Nanobody variants against an anti-anti-sigma factor

The target is an anti-anti-sigma factor from Actinomycetes: MPDRLEPIPSPCVCSESWHDTTVVVSCAGAIDMVTAPTLQQVIAAALKKQPTAVIVDLTDTELLASYGMSVLVETHQQLIPEVPLVVVADGPITRRPLELVGLADVLTIRPNLGAAFDELQTTTD

The starting nanobody, numbered sequentially along its chain, is: QLQLVESGGGLVQAGGSMRLSCAASRNVENDLVGWHRQAPGKQRELVAKILLFYTAYADSVKGRFTISRDNTKNTVYLQMNSLKVEDTAVYYCAALEVLAEKDYWGQGTQVTVSS

Co-folded model of the target and the binder:
Amino acid sequence: MPDRLEPIPSPCVCSESWHDTTVVVSCAGAIDMVTAPTLQQVIAAALKKQPTAVIVDLTDTELLASYGMSVLVETHQQLIPEVPLVVVADGPITRRPLELVGLADVLTIRPNLGAAFDELQTTTD
Amino acid sequence: QLQLVESGGGLVQAGGSMRLSCAASRNVENDLVGWHRQAPGKQRELVAKILLFYTAYADSVKGRFTISRDNTKNTVYLQMNSLKVEDTAVYYCAALEVLAEKDYWGQGTQVTVSS
């Protein structure tokens, strides 16, 4: 007989989806010290499948703390220059913190998935 | 609310080394902490910054300067090696509370590099 309740899902729900050889890693909920490892693990699993481009979609992210921003920077550093990374972020919850810390000068940030895919076409191969 | 006190500046010969310290009145691990400098007659410029494990440097100091943080002492350091006369400036520590969009500045410490 089980001696505890069924585990509940993590408050940060991260998943991967594929558009041709581009992986989209989507995160809903809060990305903070407790949940950033979940994002990191989903990205790592996606990278083992050798995408030609990576999009991290934060459209449904409700909080982006410093630990989440660090995961994005680490991902950028692993991927450059061979694999482009685009972060989808807009508004005060996600884009603004990235701008305040100066990561908009480092990361490619676009406001939605459409713009992210447009960016990957213009940076080409 | 957050106080920053720089120390460690002074006179050093070109080619020498110096470490600056920025003592914070609370833990700043989750703040963006930076060293800025201002030479006479010039605009203040960012030299180095640290947030958690992320560090970044101005091109003019890459490979010579290293920023680090000791959370047990609430202190951020700037290790400056291979100093040049051009590094002569007042060095300021600054911290940004990102989510509150509030910044704090120290009073600065003079670094003078003689040839």
């Amino acid at each position: 007989m089980p001696d505890r309740l069924e585990p509940i899902p993590s408050p940060c729900v991260c998943s991967e989806s594929w558009h041709d050889t581009t992986v989209v890693v989507s995160c809903a909920g809060a990305i903070d010290m407790v949940t950033a490892p979940t994002l990191q693990q989903v990205i790592a699993a996606a990278l083992k499948k050798q995408p030609t481009a990576v999009i991290v979609d934060l459209t449904d992210t409700e909080l982006l703390a410093s630990y989440g921003m660090s995961v994005l920077v680490e991902t950028h550093q692993q991927l450059i220059p061979e694999v482009p990374l685009v972060v989808v972020a807009d508004g005060p919850i996600t884009r603004r913190p990235l701008e305040l810390v100066g990561l908009a000068d480092v990361l490619t940030i676009r406001p939605n998935l459409g713009a992210a895919f447009d960016e990957l076409q213009t940076t080409t191969d | 609310q957050l106080q920053l006190v720089e120390s460690g500046g002074g006179l050093v010969q070109a080619g020498g080394s110096m470490r600056l310290s920025c003592a914070a009145s609370r833990n700043v691990e989750n703040d963006l902490v930076g060293w800025h400098r201002q030479a006479p007659g010039k605009q203040r410029e960012l030299v180095a910054k640290i947030l958690l494990f992320y560090t970044a440097y101005a091109d003019s100091v890459k490979g010579r300067f290293t920023i680090s943080r000791d959370n047990t002492k609430n202190t951020v350091y700037l290790q400056m090696n291979s100093l040049k006369v051009e590094d002569t400036a007042v060095y300021y520590c600054a911290a940004l509370e990102v989510l509150a969009e509030k910044d704090y500045w120290g009073q600065g410490t003079q670094v003078t590099v003689s040839s």

All structures and outcomes here are computed, with binding judged from models of the complex rather than measured.

What happens with isoleucine in place of Leu52, in the binder's CDR2 loop? The design comes out far ahead of the start in the prediction and becomes the current lead. Leucine rests against Ser66 and Tyr67 on a target helix, and isoleucine keeps both while also reaching Ser70. The two side chains are equal in size, so the gain probably comes from shape: isoleucine branches closer to the backbone, which may seat it better on the helix.

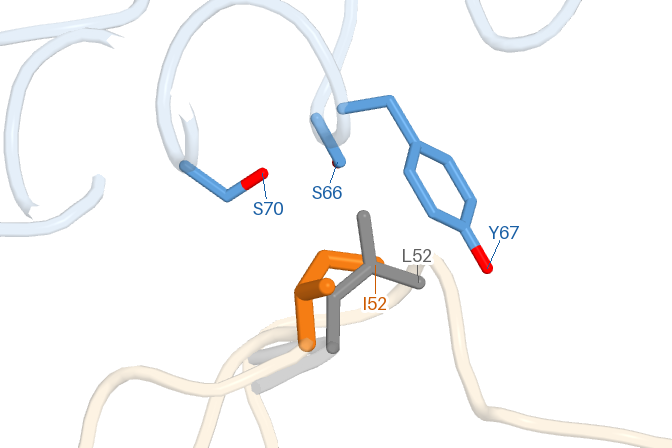
Isoleucine (orange) in place of binder Leu52 (gray), with target Ser66, Tyr67 and Ser70 in blue. Throughout, dashed lines are the polar contacts of just the one model drawn; the text follows the consensus of the predictions, so the two can differ.

How does the binder fare with glycine in place of Asn30 in CDR1 and leucine back in place of Ile52? It is expected to bind more weakly than the current lead. Position 30 loses its backbone hydrogen bond to target Ser66, leucine gives up target Ser70, and binder Glu29 loses a hydrogen bond to target Tyr67. The cost cannot be assigned to glycine, since leucine has already fared poorly without it.

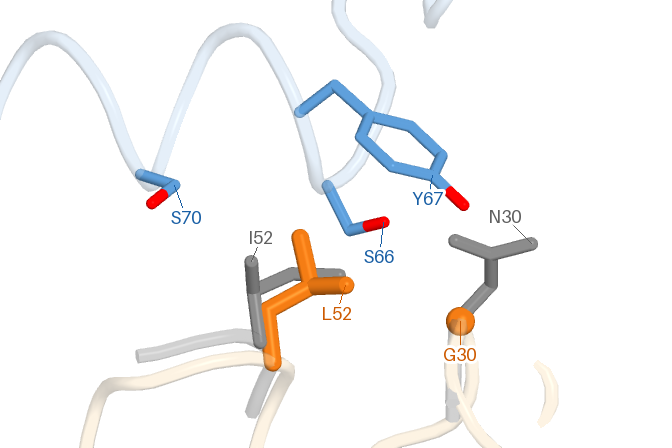
Glycine in place of Asn30 and leucine in place of Ile52, beside target Ser66, Tyr67 and Ser70.

What if leucine in place of Ile52 comes with histidine in place of neighbouring Phe53? This pair falls far behind in the prediction. Leucine here meets the same target residues as isoleucine, and histidine, like phenylalanine, only grazes target Ser70 and Glu74. Elsewhere, binder Asn30 trades its backbone hydrogen bond to target Ser66 for another to the same residue, while binder Glu29 loses its bond to target Tyr67 and binder Leu96 leaves target Leu100. These scattered changes suggest a poorer overall seating.

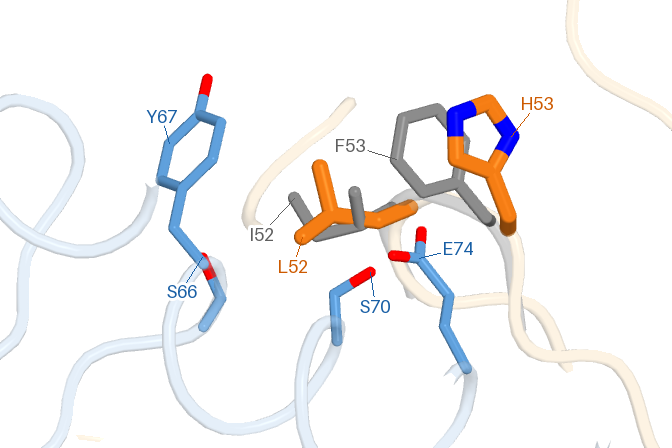
Leucine in place of Ile52 and histidine in place of Phe53, with target Ser66, Tyr67, Ser70 and Glu74.

What does tyrosine in place of Asn30 do? It gives a weaker predicted binder. The backbone hydrogen bond to target Ser66 survives, the ring adds contact with target Met33 and Tyr67, and binder Phe53 settles against target Ser70. However, binder Glu29 loses its hydrogen bond to target Tyr67, and the added contact may not repay that disturbance.

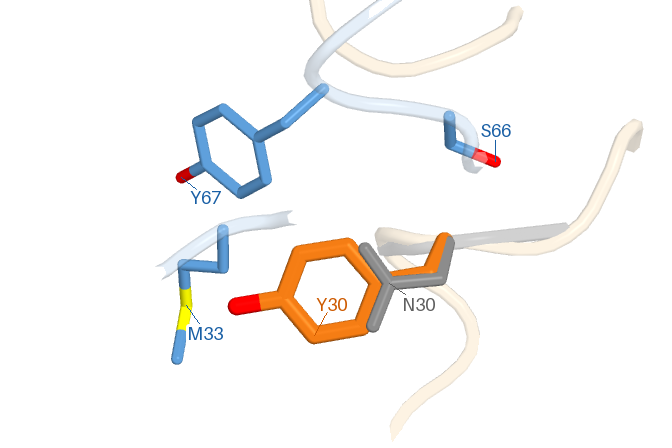
Tyrosine in place of Asn30, near target Met33, Ser66 and Tyr67.

And isoleucine in place of Tyr54, in CDR2? The prediction puts it far behind the current lead. Tyrosine lies across a hydrophobic patch formed by target Val73 and Leu103, whereas the isoleucine design cannot be placed reliably on the target. Hydrophobicity alone seems insufficient here, and the ring's breadth may matter.

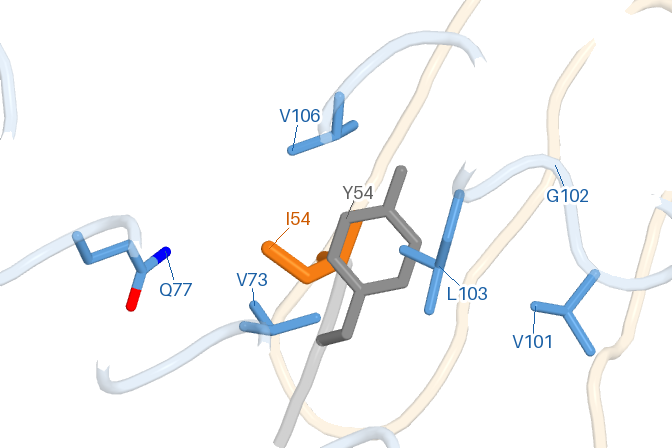
Isoleucine in place of Tyr54, with target residues including Val73 and Leu103.

In CDR3, what comes of serine in place of Val98 together with arginine in place of Glu101? A much weaker binder is expected. Valine nestles against target Pro97, Leu100 and Val101, while glutamate lies along target Leu100 and forms a salt bridge with target Arg96. The new design has no dependable modelled position. Serine offers less nonpolar surface and arginine would face a like charge, so either could be responsible.

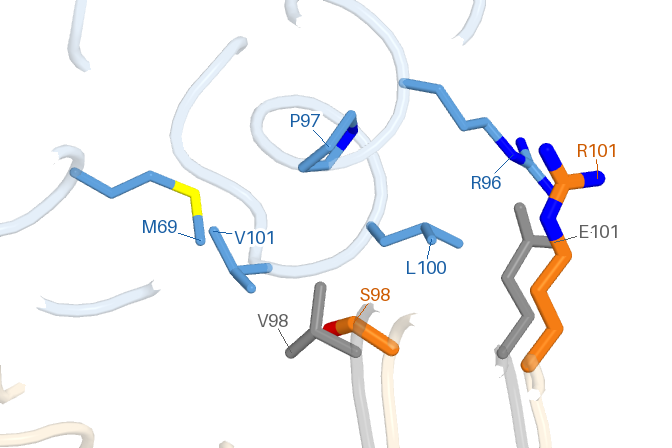
Serine in place of Val98 and arginine in place of Glu101, laid onto the current lead's pose near target Arg96, Pro97, Leu100 and Val101.

How about phenylalanine in place of Lys49 in CDR2, plus tryptophan in place of Val98? This design lands far behind in the prediction. Lysine donates a hydrogen bond to the backbone of target Val101, which phenylalanine cannot do, and tryptophan may be too bulky for valine's spot. The modelled complex is too uncertain to show new contacts, and the two effects cannot be separated.

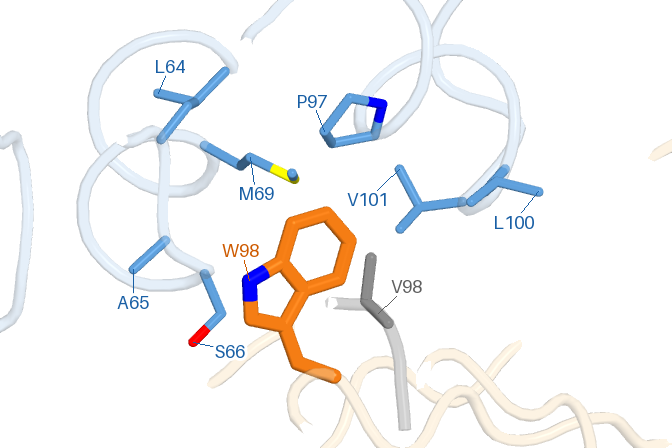
Tryptophan in place of Val98, among target residues including Met69, Pro97, Leu100 and Val101.

What is the effect of leucine in place of Glu101 alone? Predicted binding is much weaker, and no trustworthy arrangement of the complex emerges. Leucine could in principle lie against target Leu100, but it cannot make glutamate's salt bridge with target Arg96. That charge pairing is probably an important anchor.

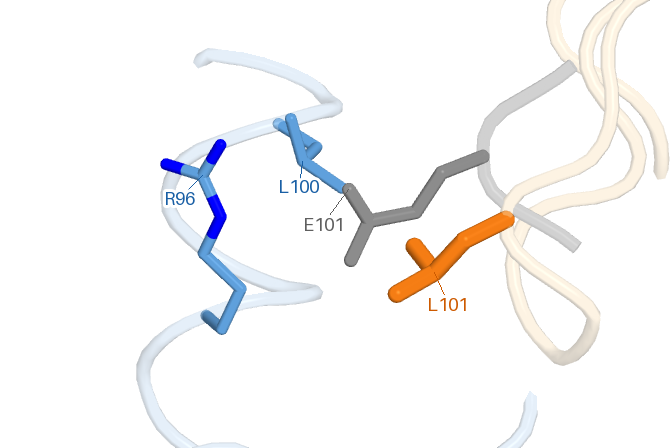
Leucine in place of Glu101, beside target Arg96 and Leu100.

Where does a design with glycine in place of Asn30 and threonine in place of Phe53 stand? It comes out ahead in the prediction, and both replacements pass into the current lead. Glycine keeps the backbone hydrogen bond to target Ser66, which needs no side chain. Where phenylalanine merely brushes the helix, threonine forms a hydrogen bond with target Glu74. A small hydroxyl-bearing residue plausibly suits this acidic neighbour, though neither replacement is tested alone.

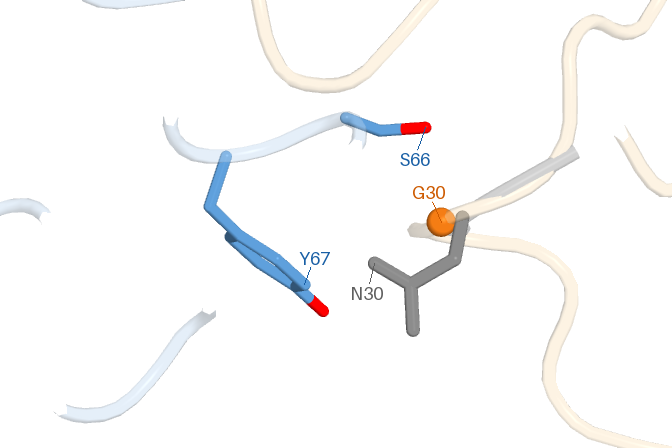
Glycine in place of Asn30, next to target Ser66 and Tyr67.

What about aspartate in place of Tyr54? The design trails the current lead by a wide margin in the prediction, with its position on the target unresolved. A short, charged side chain is probably a poor substitute for a ring covering target Val73 and Leu103, and nearby target Glu74 might repel it.

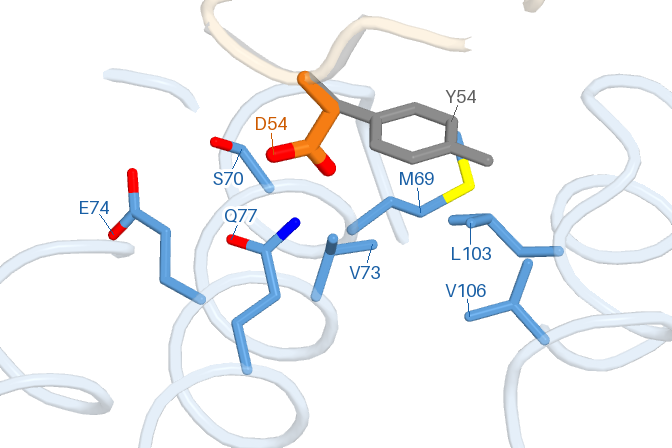
Aspartate in place of Tyr54, laid onto the current lead's pose near target Val73, Glu74 and Leu103.

What follows from phenylalanine in place of Leu32 in CDR1 and isoleucine in place of Val98? The result is expected to be a far weaker binder. Phenylalanine meets target Val101 just as leucine does. Isoleucine keeps target Pro97 and Val101 but exchanges Leu100 for Met69. Two larger side chains may crowd the space around target Val101, although their separate shares are unknown.

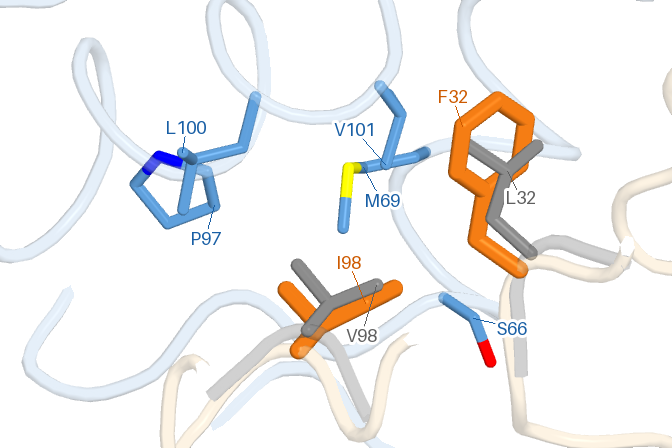
Phenylalanine in place of Leu32 and isoleucine in place of Val98, near target Met69, Pro97, Leu100 and Val101.

How does histidine in place of Tyr54 compare? It comes out behind in the prediction. Histidine still touches target Val73 but loses Leu103, suggesting that its smaller, more polar ring covers only part of the hydrophobic patch.

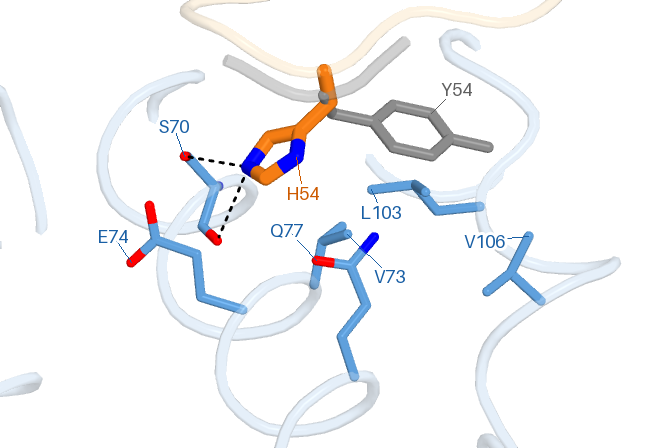
Histidine in place of Tyr54, with target residues including Val73 and Leu103.

What happens with phenylalanine in place of Val98? Much weaker binding is predicted. The ring keeps target Pro97 but leaves Leu100 and Val101, meeting target Ala65 and Met69 instead. It appears too large for valine's niche, and the new contacts do not seem to compensate.

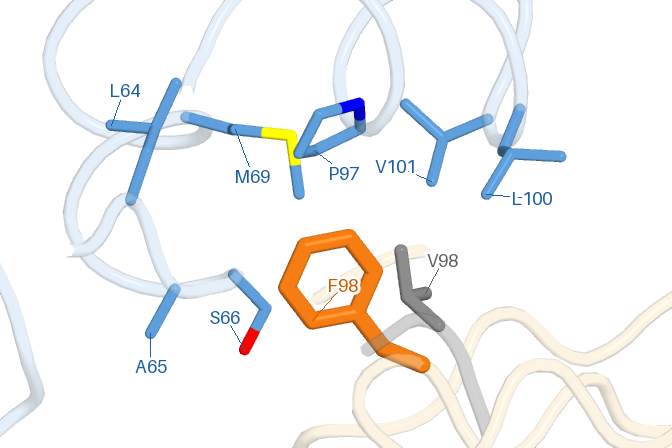
Phenylalanine in place of Val98, near target Ala65, Met69, Pro97, Leu100 and Val101.

And tryptophan in place of Tyr54? This design is expected to be a stronger binder and takes over as the current lead. Tryptophan spans target Val73 and Leu103 as tyrosine does, and binder Leu51 gains contact with target Met69. The broader ring system probably covers the same patch more fully and may help CDR2 settle.

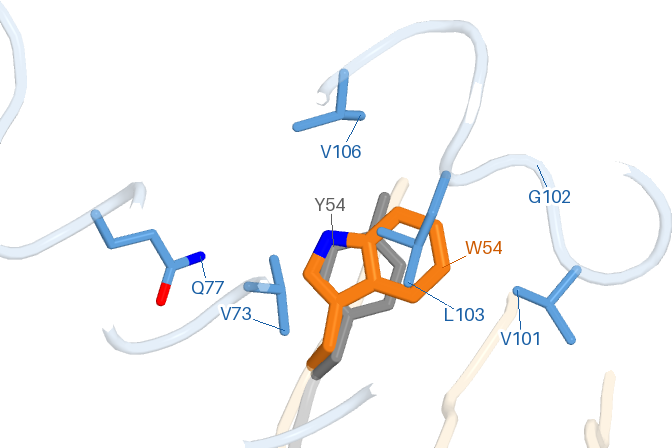
Tryptophan in place of Tyr54, with target residues including Val73, Leu103 and Val106.

What does valine in place of Trp54 do? It drops the design far behind in the prediction. Valine reaches target Val73 but not Leu103, and binder Leu51 parts from target Met69. As with isoleucine here, a compact aliphatic side chain seems unable to stand in for a wide ring.

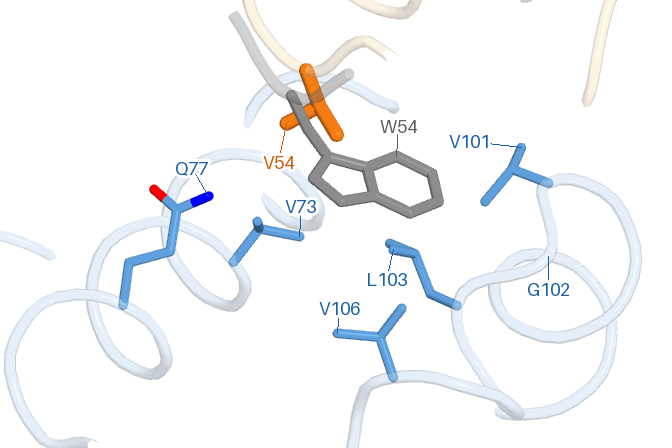
Valine in place of Trp54, with target residues including Val73 and Leu103.

How does the binder respond to lysine in place of Leu96, in CDR3? The prediction is about level, and the current lead keeps leucine. Leucine leans on target Leu100, which lysine hardly reaches, while binder Leu99 picks up contact with target Pro97. Either the original contact matters little or the new one offsets its loss.

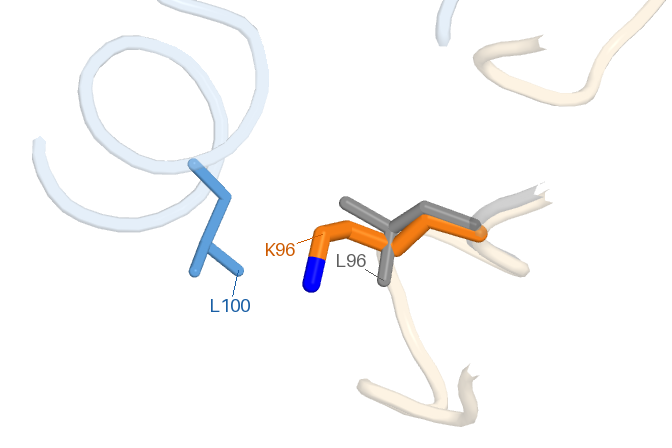
Lysine in place of Leu96, beside target Leu100.

What if methionine in place of Gly30 is combined with glutamine in place of Trp54? The pair is expected to bind far more weakly. The model finds no convincing placement, so the fate of glycine's backbone bond to target Ser66 is unknown. Removing the ring from target Val73 and Leu103 would fit the other results at position 54, but methionine may contribute too.

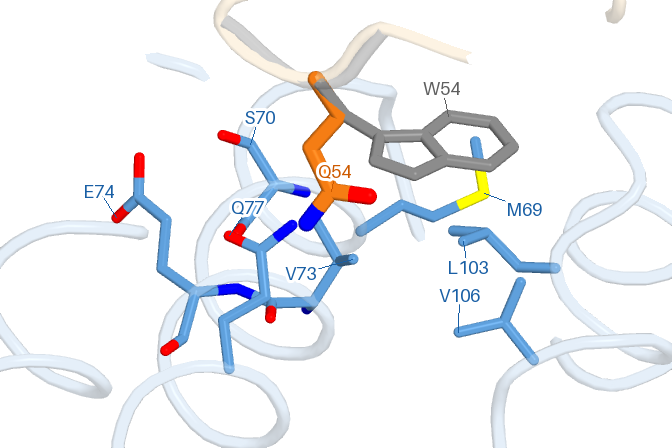
Glutamine in place of Trp54, laid onto the current lead's pose near target Val73 and Leu103.

What comes of valine in place of Ile52? Predicted binding is essentially unchanged, and isoleucine stays. Valine keeps the contacts with target Ser66, Tyr67 and Ser70, and binder Thr53 adds a hydrogen bond to that same Ser70. Valine and isoleucine both branch at the beta carbon, supporting the idea that this shape suits the helix.

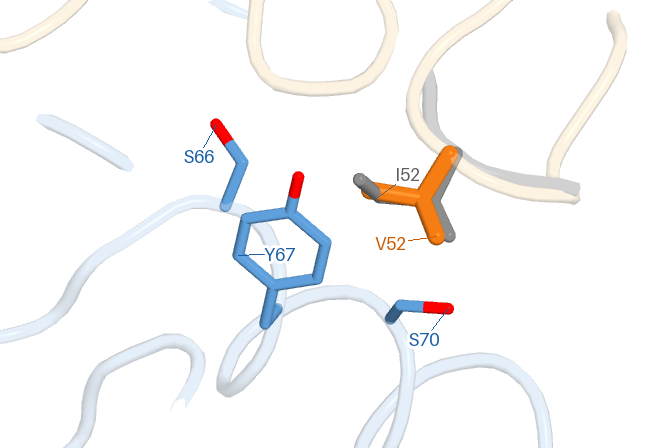
Valine in place of Ile52, against target Ser66, Tyr67 and Ser70.

The best design overall carries Gly30, Ile52, Thr53 and Trp54. It comes out far ahead of the start in the prediction, with a confidently modelled interface.

Its sequence is: QLQLVESGGGLVQAGGSMRLSCAASRNVEGDLVGWHRQAPGKQRELVAKILITWTAYADSVKGRFTISRDNTKNTVYLQMNSLKVEDTAVYYCAALEVLAEKDYWGQGTQVTVSS

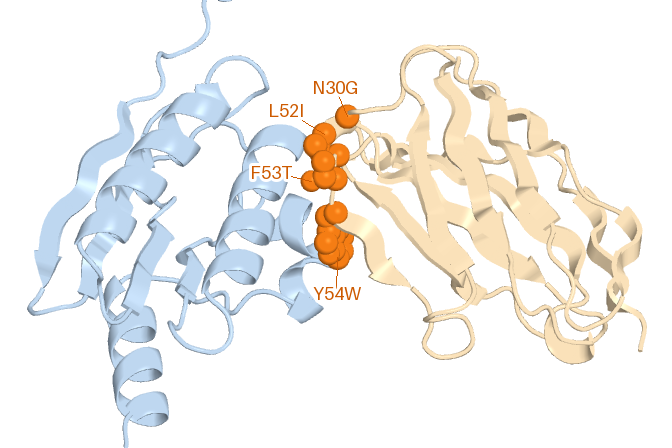
The whole final complex, with the target pale blue, the binder pale orange and the side chains that differ from the start as orange spheres.

What does this target want from a binder? In CDR2, the predictions favor a beta-branched isoleucine or valine at position 52, against target Ser66, Tyr67 and Ser70. They also favor a large aromatic residue at 54 across target Val73 and Leu103, with tryptophan ahead of tyrosine. Glycine at 30 and threonine at 53 are favored as a pair, hydrogen bonding to target Ser66 and Glu74 respectively.

In CDR3, the predictions favor a compact valine at 98, by target Pro97 and Val101, and glutamate at 101 to pair with target Arg96. Position 96 accepts either leucine or lysine. Binder Leu32, Lys49 and Leu51 gather around target Val101, though no design tests any of them alone.

The predictions argue against leucine at binder position 52, tyrosine at 30, smaller or nonaromatic residues at 54, a bulky ring at 98 and loss of the negative charge at 101.